# Designing an antibody Fv against a Rubrobacteraceae response regulatory domain-containing protein

Target sequence: MERMEADSKPRVLLANEPRSYRQAIASVLRSLRPELEVKEMEPGALDRELRRSVPQLVICSRATPAVRGTAPAWVELYTDHGPLSSVAIGKETSTVSEIDLADILLIVDRAMAR

Starting Fv, numbered sequentially along each chain: VH: QVQLQQSGPELVRPGASVKMSCKASGYTITSFRMHWVKQRPGQALEWIGMIRTASGSTTLNQKFRGKATLNVDKSSNTAYMQLSSLTSEDSAVYYCARHPLFIDYWGQGTTLTVSS VL: DIQMTQSPASLSASVGETVTITCRASENIYKLLTWYQQKQGKSPQLLVYNADLLLEGVPSRFSGSGSGTQFSLKINSLQPEDFGGYFCQHIYSTPWTFGGGTKLEVK

This is the structural model for those sequences.
Amino acid sequence: MERMEADSKPRVLLANEPRSYRQAIASVLRSLRPELEVKEMEPGALDRELRRSVPQLVICSRATPAVRGTAPAWVELYTDHGPLSSVAIGKETSTVSEIDLADILLIVDRAMAR
Amino acid sequence: QVQLQQSGPELVRPGASVKMSCKASGYTITSFRMHWVKQRPGQALEWIGMIRTASGSTTLNQKFRGKATLNVDKSSNTAYMQLSSLTSEDSAVYYCARHPLFIDYWGQGTTLTVSS
Amino acid sequence: DIQMTQSPASLSASVGETVTITCRASENIYKLLTWYQQKQGKSPQLLVYNADLLLEGVPSRFSGSGSGTQFSLKINSLQPEDFGGYFCQHIYSTPWTFGGGTKLEVK
């Protein structure tokens, strides 16, 4: 039986807007957490990707019903274009005001610790 | 169009205080953090600090504690910085800059001249 | 505090030349470095974030590179509008600090 780490590299899906924010998050994660598989995509492709493979974390601008029902953790950046971003890790939800890259890194660490 | 419009130049005497403004248009100011930066000729830019525009909480460079105070007026969509106990070393151009995930827009700057 | 050492402080070049500006951080900042352009009398404008990501709308003749403590901004085939000031900045920790700047002048 193969080891879990060899078969399931933790994946983070990035489908937030705008593209420049998506790229900034991806760059930080790839540099500071090289053990993660980071995949960027357009928002419209997110639900289909979830049907193929369930990631450990989704970062998006709109958490669709598929995201909320499938992903073990997700972040909705700037919910309703406001200052608050919504964070769900397992059964717990929270908000982060005026989220930045350091906040996102902490959220990723929490999501991966499960 | 996102724009940060800063107040006009100020000429003040040593020991006074000045309050300068940064009016946001094209977005709601409480959406993103706001930073303030000092630029003197011939010197590197200095980060003054940041305000979380929704809550009003601030983080200041220790060099500017007691010197700078940052505020936001949500109803006018405007951020403010007050500088106190002015000296000639406070003569500079001051910028506001908004910070969603990185600083993407800067104000045009406010020139402060402290003249004895 | 993390010091940013930028070089050269001043650079003369002709239109069509390629130039490179460097920044060194006193500590590992990974790729958390930003490059700005600032024309005389104007506010800074973002060119490159996270060391090598070009902001949409910035001409492709600009490129950033580096990680850790050594970083470069390269401008290929200089255009007249490229002359002006350039600054690096780290966003790794507070306080944020800036390089001393480079003034790029026409020869």

All structures and binding outcomes here come from computation, not experiment.

## VH Leu101Tyr

This replacement in CDR-H3 is predicted to be tolerated, leaving binding about the same. Leucine rests against the target's Tyr21, Ile25, Ile99, Asp100 and Leu101. Tyrosine covers much the same, mostly hydrophobic patch, giving up Ile99 and reaching Ile104, while VH Arg98 gains a hydrogen bond to target Tyr21. The trade appears even, and the starting design remains the current lead.

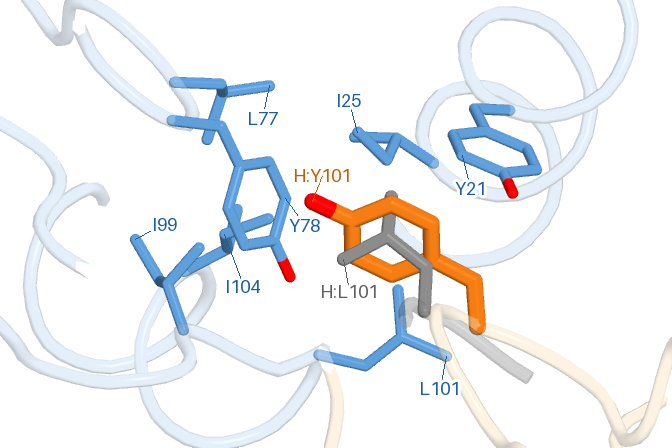
VH Leu101Tyr near target Tyr21, Ile25, Leu101 and Ile104, with the old side chain gray, the new one orange and target residues blue. These views use one predicted model apiece and draw its polar contacts as dashes; some don't hold up in repeat predictions, and the text doesn't count them.

## VH Pro100Leu

The mutant is expected to be a much weaker binder and is dropped. Proline in CDR-H3 lies against target Tyr21, and its backbone hydrogen-bonds to target Tyr78. With leucine, no reliable bound structure emerges. A branched side chain may fit poorly beside these rings, though there are no new contacts to confirm that.

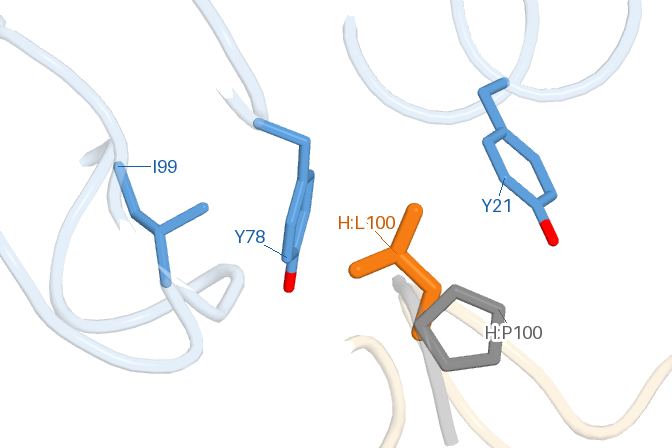
VH Pro100Leu beside target Tyr21, Tyr78 and Ile99.

## VH Arg52Lys

Lysine at this CDR-H2 position is predicted to be advantageous, and the mutant becomes the current lead. Both side chains are positively charged and lie against target Glu98, which VH Ala54 now touches too. The slimmer lysine may let the loop settle closer, but that Ala54 contact also appears with VH Leu101Tyr to no benefit, so the explanation is incomplete.

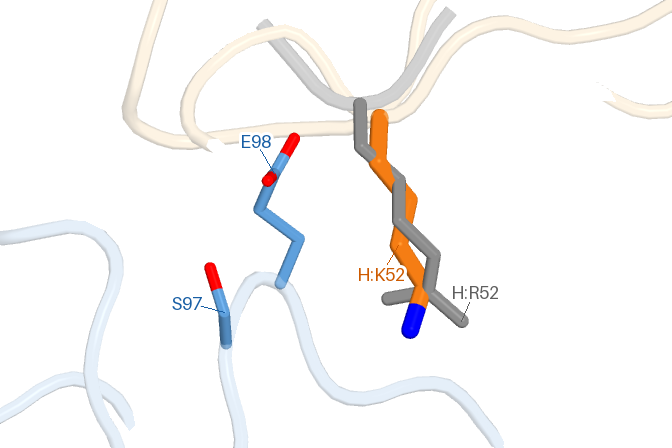
VH Arg52Lys next to target Ser97 and Glu98.

## VH Pro100Arg

This mutant is expected to be a weaker binder than the current lead, so it is set aside. Arginine lies along target Tyr21 and Tyr78, and the backbone hydrogen bond moves from Tyr78 to Tyr21. VH His99 gains a hydrogen bond to target Asp100, but VH Leu101 loses touch with target Ile104, and VH Phe102 with target Ser20. Arginine can suit aromatic neighbors, yet here it seems to unsettle the rest of the loop.

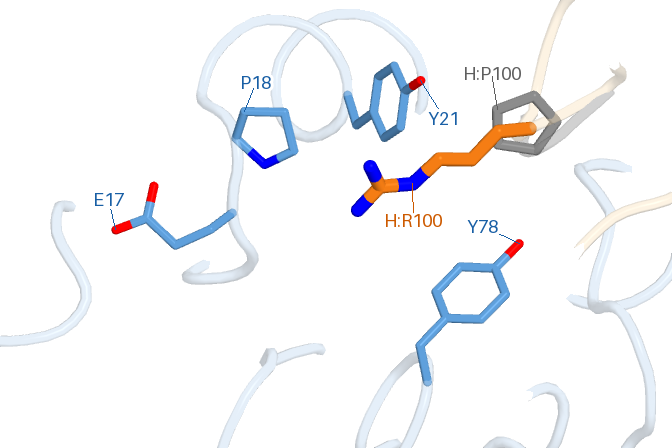
VH Pro100Arg among target Glu17, Pro18, Tyr21 and Tyr78.

## VH Pro100Arg and VH Leu101Tyr

Together, these replacements are predicted to be highly advantageous, and both enter the current lead. Arg100 rests on target Tyr21 and Tyr78 without proline's backbone hydrogen bond. Tyr101 covers the target's Tyr21, Ile25, Leu101 and Ile104, releasing Ile99 and Asp100.

The surrounding loops adjust. VH Phe32 moves from target Tyr78 to Tyr21, and VH Ser55 hydrogen-bonds to target Glu98. VH Thr53 loses one of its links to that glutamate, and VH Arg33 loses its salt bridge to target Asp103.

Neither replacement helps alone in the predictions, although Tyr101 was tried before Lys52 was present. Perhaps the longer tyrosine keeps hold of target Ile104 where leucine, next to arginine, cannot.

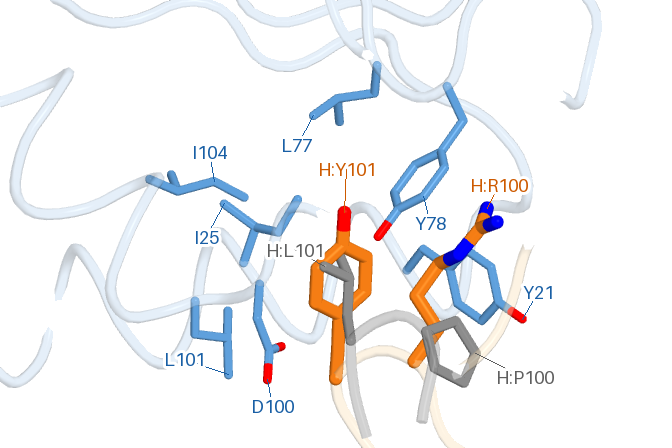
VH Pro100Arg and Leu101Tyr with target Tyr21, Ile25, Tyr78, Leu101 and Ile104.

## VL Leu32Lys and VL Leu53Ile

The pair is predicted to be severely damaging and is not kept. In the current lead, Leu32 of CDR-L1 grazes target Val28, and Leu53 of CDR-L2 leans on target Gln23. The mutant has no dependable binding pose. A charge near valine could be unfavorable, as could isoleucine's branching close to the backbone, but their effects cannot be separated.

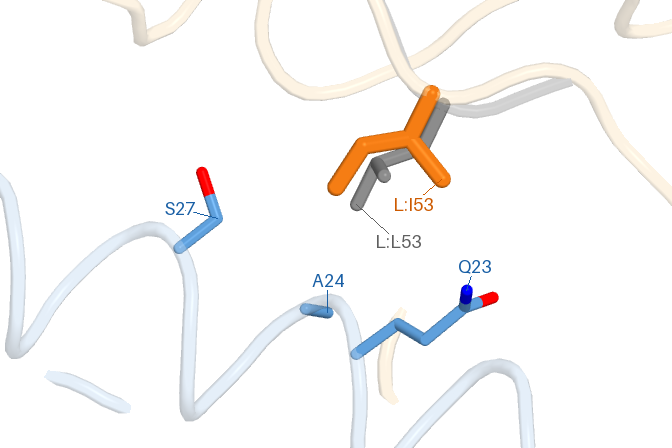
VL Leu53Ile, overlaid on the earlier design's pose, near target Gln23, Ala24 and Ser27.

## VH Phe102Met

With methionine here, the Fv is expected to be a far weaker binder, so phenylalanine stays. Its ring in CDR-H3 covers Ser20, Tyr21 and Ala24 on a target helix, whereas the mutant cannot be placed with confidence. Methionine is also hydrophobic, which suggests that this surface needs a flat, rigid partner.

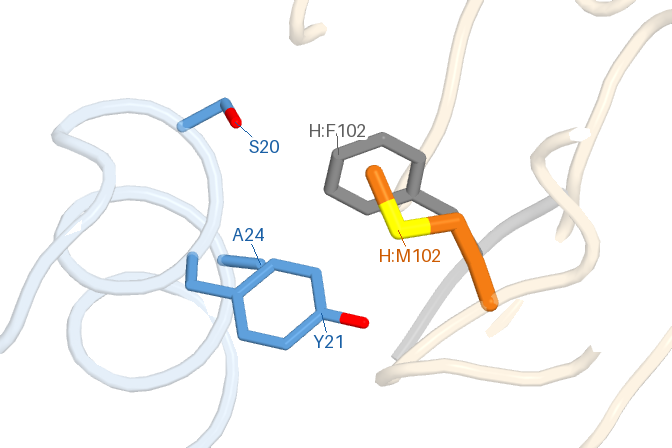
VH Phe102Met facing target Ser20, Tyr21 and Ala24.

## VH Ser55Lys

This CDR-H2 replacement is predicted to be very damaging and is discarded. Serine hydrogen-bonds to target Glu98 through both its backbone and its hydroxyl. Lysine only brushes target Ser97 and Glu98. A positive charge looks attractive beside glutamate, but well-placed short hydrogen bonds seem to matter more.

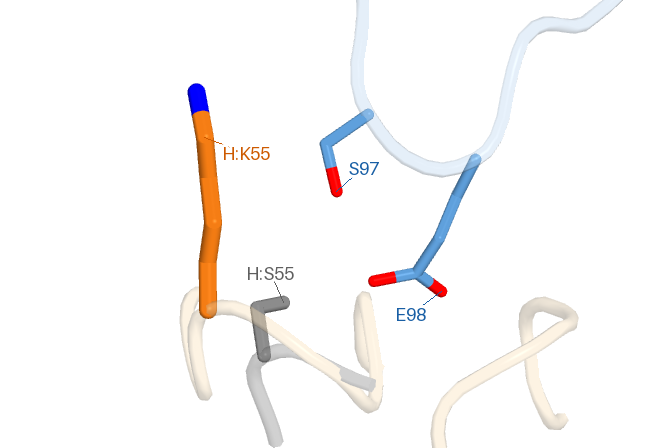
VH Ser55Lys near target Ser97 and Glu98.

## VH His99Asn

Asparagine is predicted to be tolerated without improving on the current lead, which keeps histidine. That CDR-H3 residue makes only glancing contact with target Asp100, and asparagine has no consistent partner on the target. The lost contact probably contributes little.

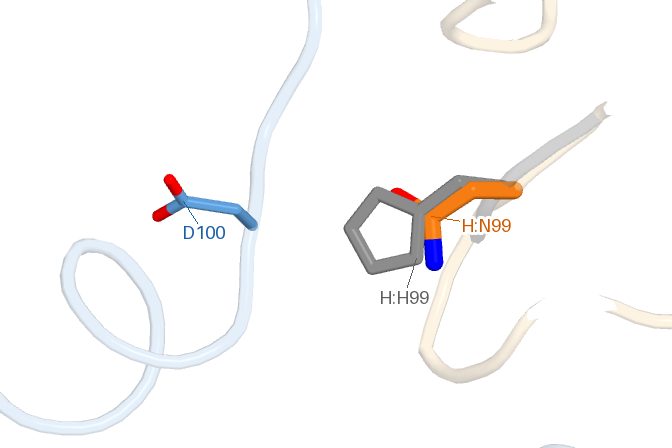
VH His99Asn near target Asp100.

## VL Tyr49Ser

A much weaker binder is expected from this framework replacement, and it goes no further. Tyrosine lies over target Ser20 and Ala24, hydrogen-bonding to the Ser20 backbone and to Gln23. Serine keeps a hydroxyl but is apparently too short to maintain any of these contacts.

The change also spreads to the other chain. VH Phe32 returns from target Tyr21 to Tyr78, and VH Ser55 loses its bonds to target Glu98, while VH Arg33 and Thr53 recover their earlier links. Tyr49 may therefore help orient the whole Fv.

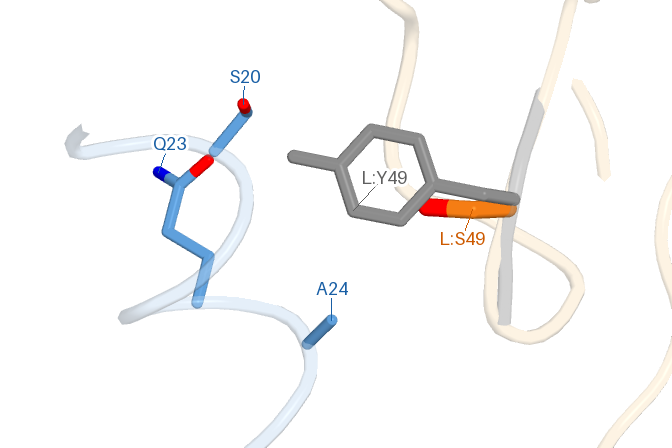
VL Tyr49Ser opposite target Ser20, Gln23 and Ala24.

## VH Thr53Ser

The predicted effect is neutral, and the current lead stands. Both residues hydrogen-bond to target Glu98 through the CDR-H2 backbone, so threonine's extra methyl group appears dispensable.

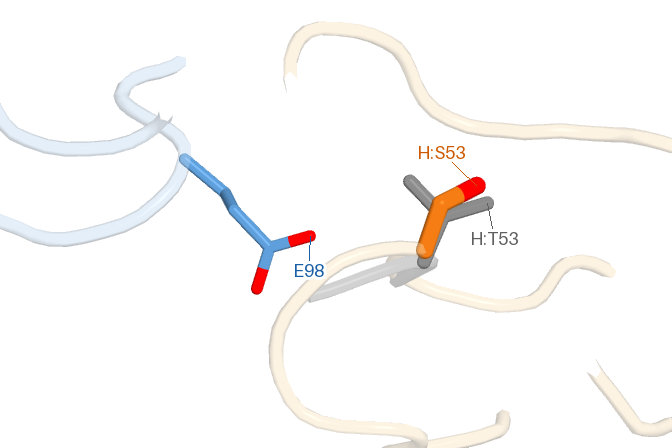
VH Thr53Ser beside target Glu98.

## VH Ala54Tyr and VH Tyr101Leu

This mutant is expected to be a far weaker binder, and neither replacement is carried forward. Tyr54 retains alanine's contacts with target Pro83 and Glu98 and adds target Leu84. VH Leu101 keeps target Tyr21 and Ile25 and picks up Asp100, but gives up the target's Leu101 and Ile104.

VH Ser31 also loses a hydrogen bond to the target His81 backbone, VH Ser55 loses one to target Glu98, and VH Phe32 swings back to target Tyr78. The result fits the idea that VH Arg100 needs tyrosine next door, though the added bulk at position 54 may share the blame.

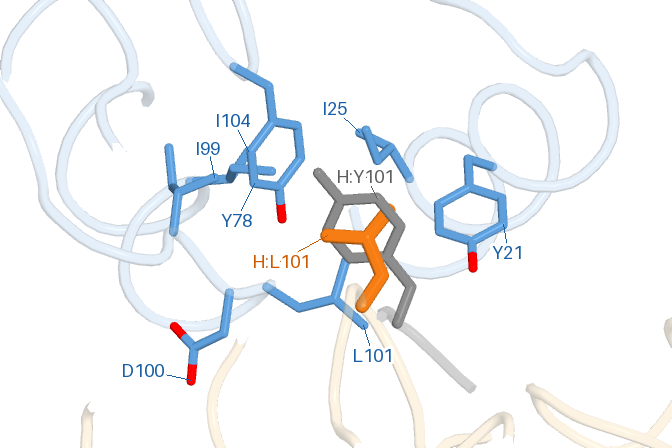
VH Tyr101Leu with target Tyr21, Ile25, Asp100, Leu101 and Ile104.

## VH Thr53Pro

Proline is predicted to be tolerated, with no gain, so threonine remains. Lacking a backbone NH, proline loses the hydrogen bond to target Glu98 and only skims that residue. Meanwhile, VH Tyr101 gains contact with target Ala24. Neighboring CDR-H2 residues may hold the glutamate well enough on their own.

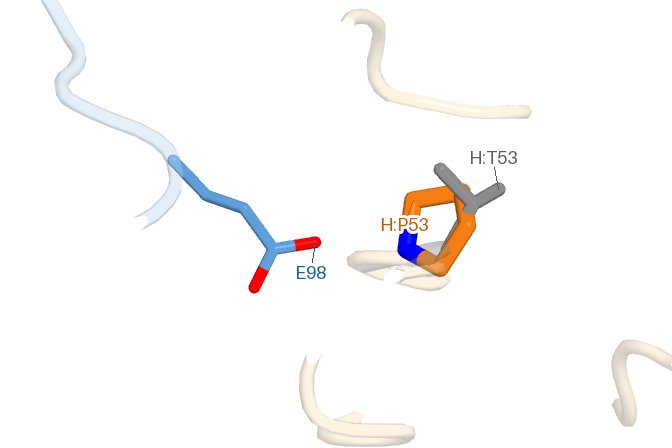
VH Thr53Pro next to target Glu98.

## VL Leu53Trp

Tryptophan here is predicted to be highly damaging and is rejected. Leucine sits against target Gln23, while the mutant yields no trustworthy complex. The large ring may crowd the helix. The earlier mutant containing isoleucine also fared poorly, so shape could matter as well as size, although that one carried a second replacement.

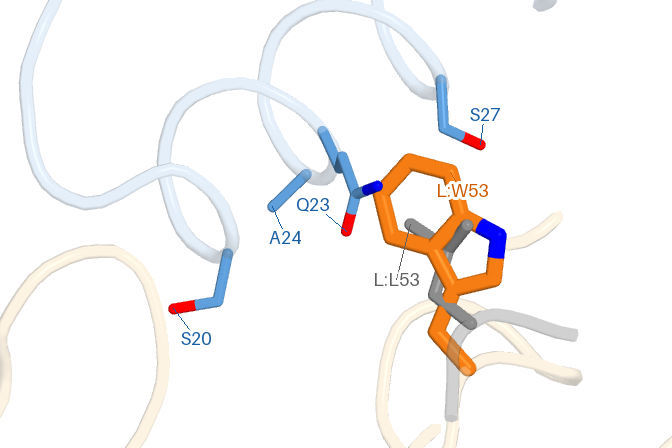
VL Leu53Trp near target Ser20, Gln23, Ala24 and Ser27.

## VH His99Ser

This mutant is expected to be a stronger binder and becomes the current lead. Serine gives up histidine's faint contact with target Asp100 and finds no steady partner, while VH Ser31 gains contact with target Gly82. Asparagine also loses the Asp100 contact without benefit, so that loss alone is no explanation. The still smaller serine may help indirectly by giving the loops room to settle.

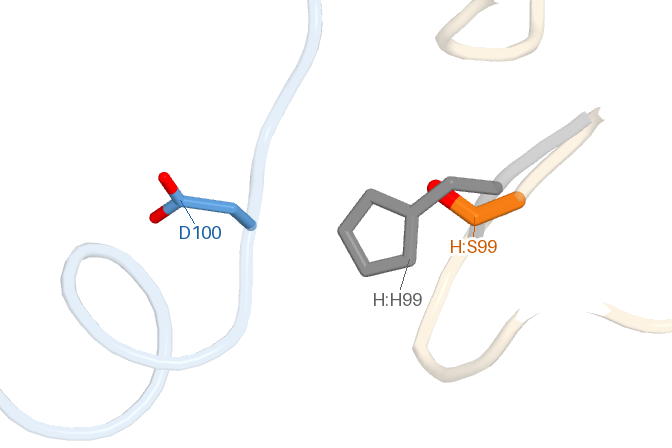
VH His99Ser near target Asp100.

## What the predictions favor for this target

The best design carries VH Arg52Lys, His99Ser, Pro100Arg and Leu101Tyr. It has a confidently modelled interface and is expected to be a much stronger binder than the starting Fv.

Its sequence: VH: QVQLQQSGPELVRPGASVKMSCKASGYTITSFRMHWVKQRPGQALEWIGMIKTASGSTTLNQKFRGKATLNVDKSSNTAYMQLSSLTSEDSAVYYCARSRYFIDYWGQGTTLTVSS VL: DIQMTQSPASLSASVGETVTITCRASENIYKLLTWYQQKQGKSPQLLVYNADLLLEGVPSRFSGSGSGTQFSLKINSLQPEDFGGYFCQHIYSTPWTFGGGTKLEVK

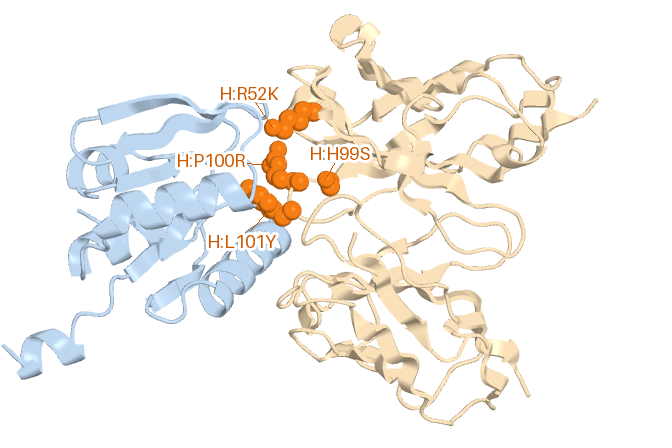
The complete complex, with the target pale blue, the binder pale orange and side chains that differ from the start as orange spheres.

The predictions favor aromatic cover for the target helix spanning Ser20 to Val28. VH Phe102 and VL Tyr49 lie over its small Ser20 and Ala24, with VL Asn50 adding hydrogen bonds and VL Leu53 meeting Gln23. Target Tyr21 is a hub, packed by VH Phe32, Arg100, Tyr101 and Phe102 and hydrogen-bonded by VH Arg98 and Asp104. Arginine at VH 100 is favored when paired with tyrosine at VH 101, which reaches the target's Leu101 and Ile104.

At the target's acidic loop, the models favor lysine at VH 52 and a small hydrogen-bonding serine at VH 55 beside Glu98, while VH Arg33 forms a salt bridge with Asp100. VH 53 accepts threonine, serine or proline, and VH 99 does best with a small serine.

They argue against giving up the rings at VH 102 or VL 49, placing leucine at VH 100 or tryptophan at VL 53, and trading the hydrogen bonds of VH Ser55 for a long, charged lysine.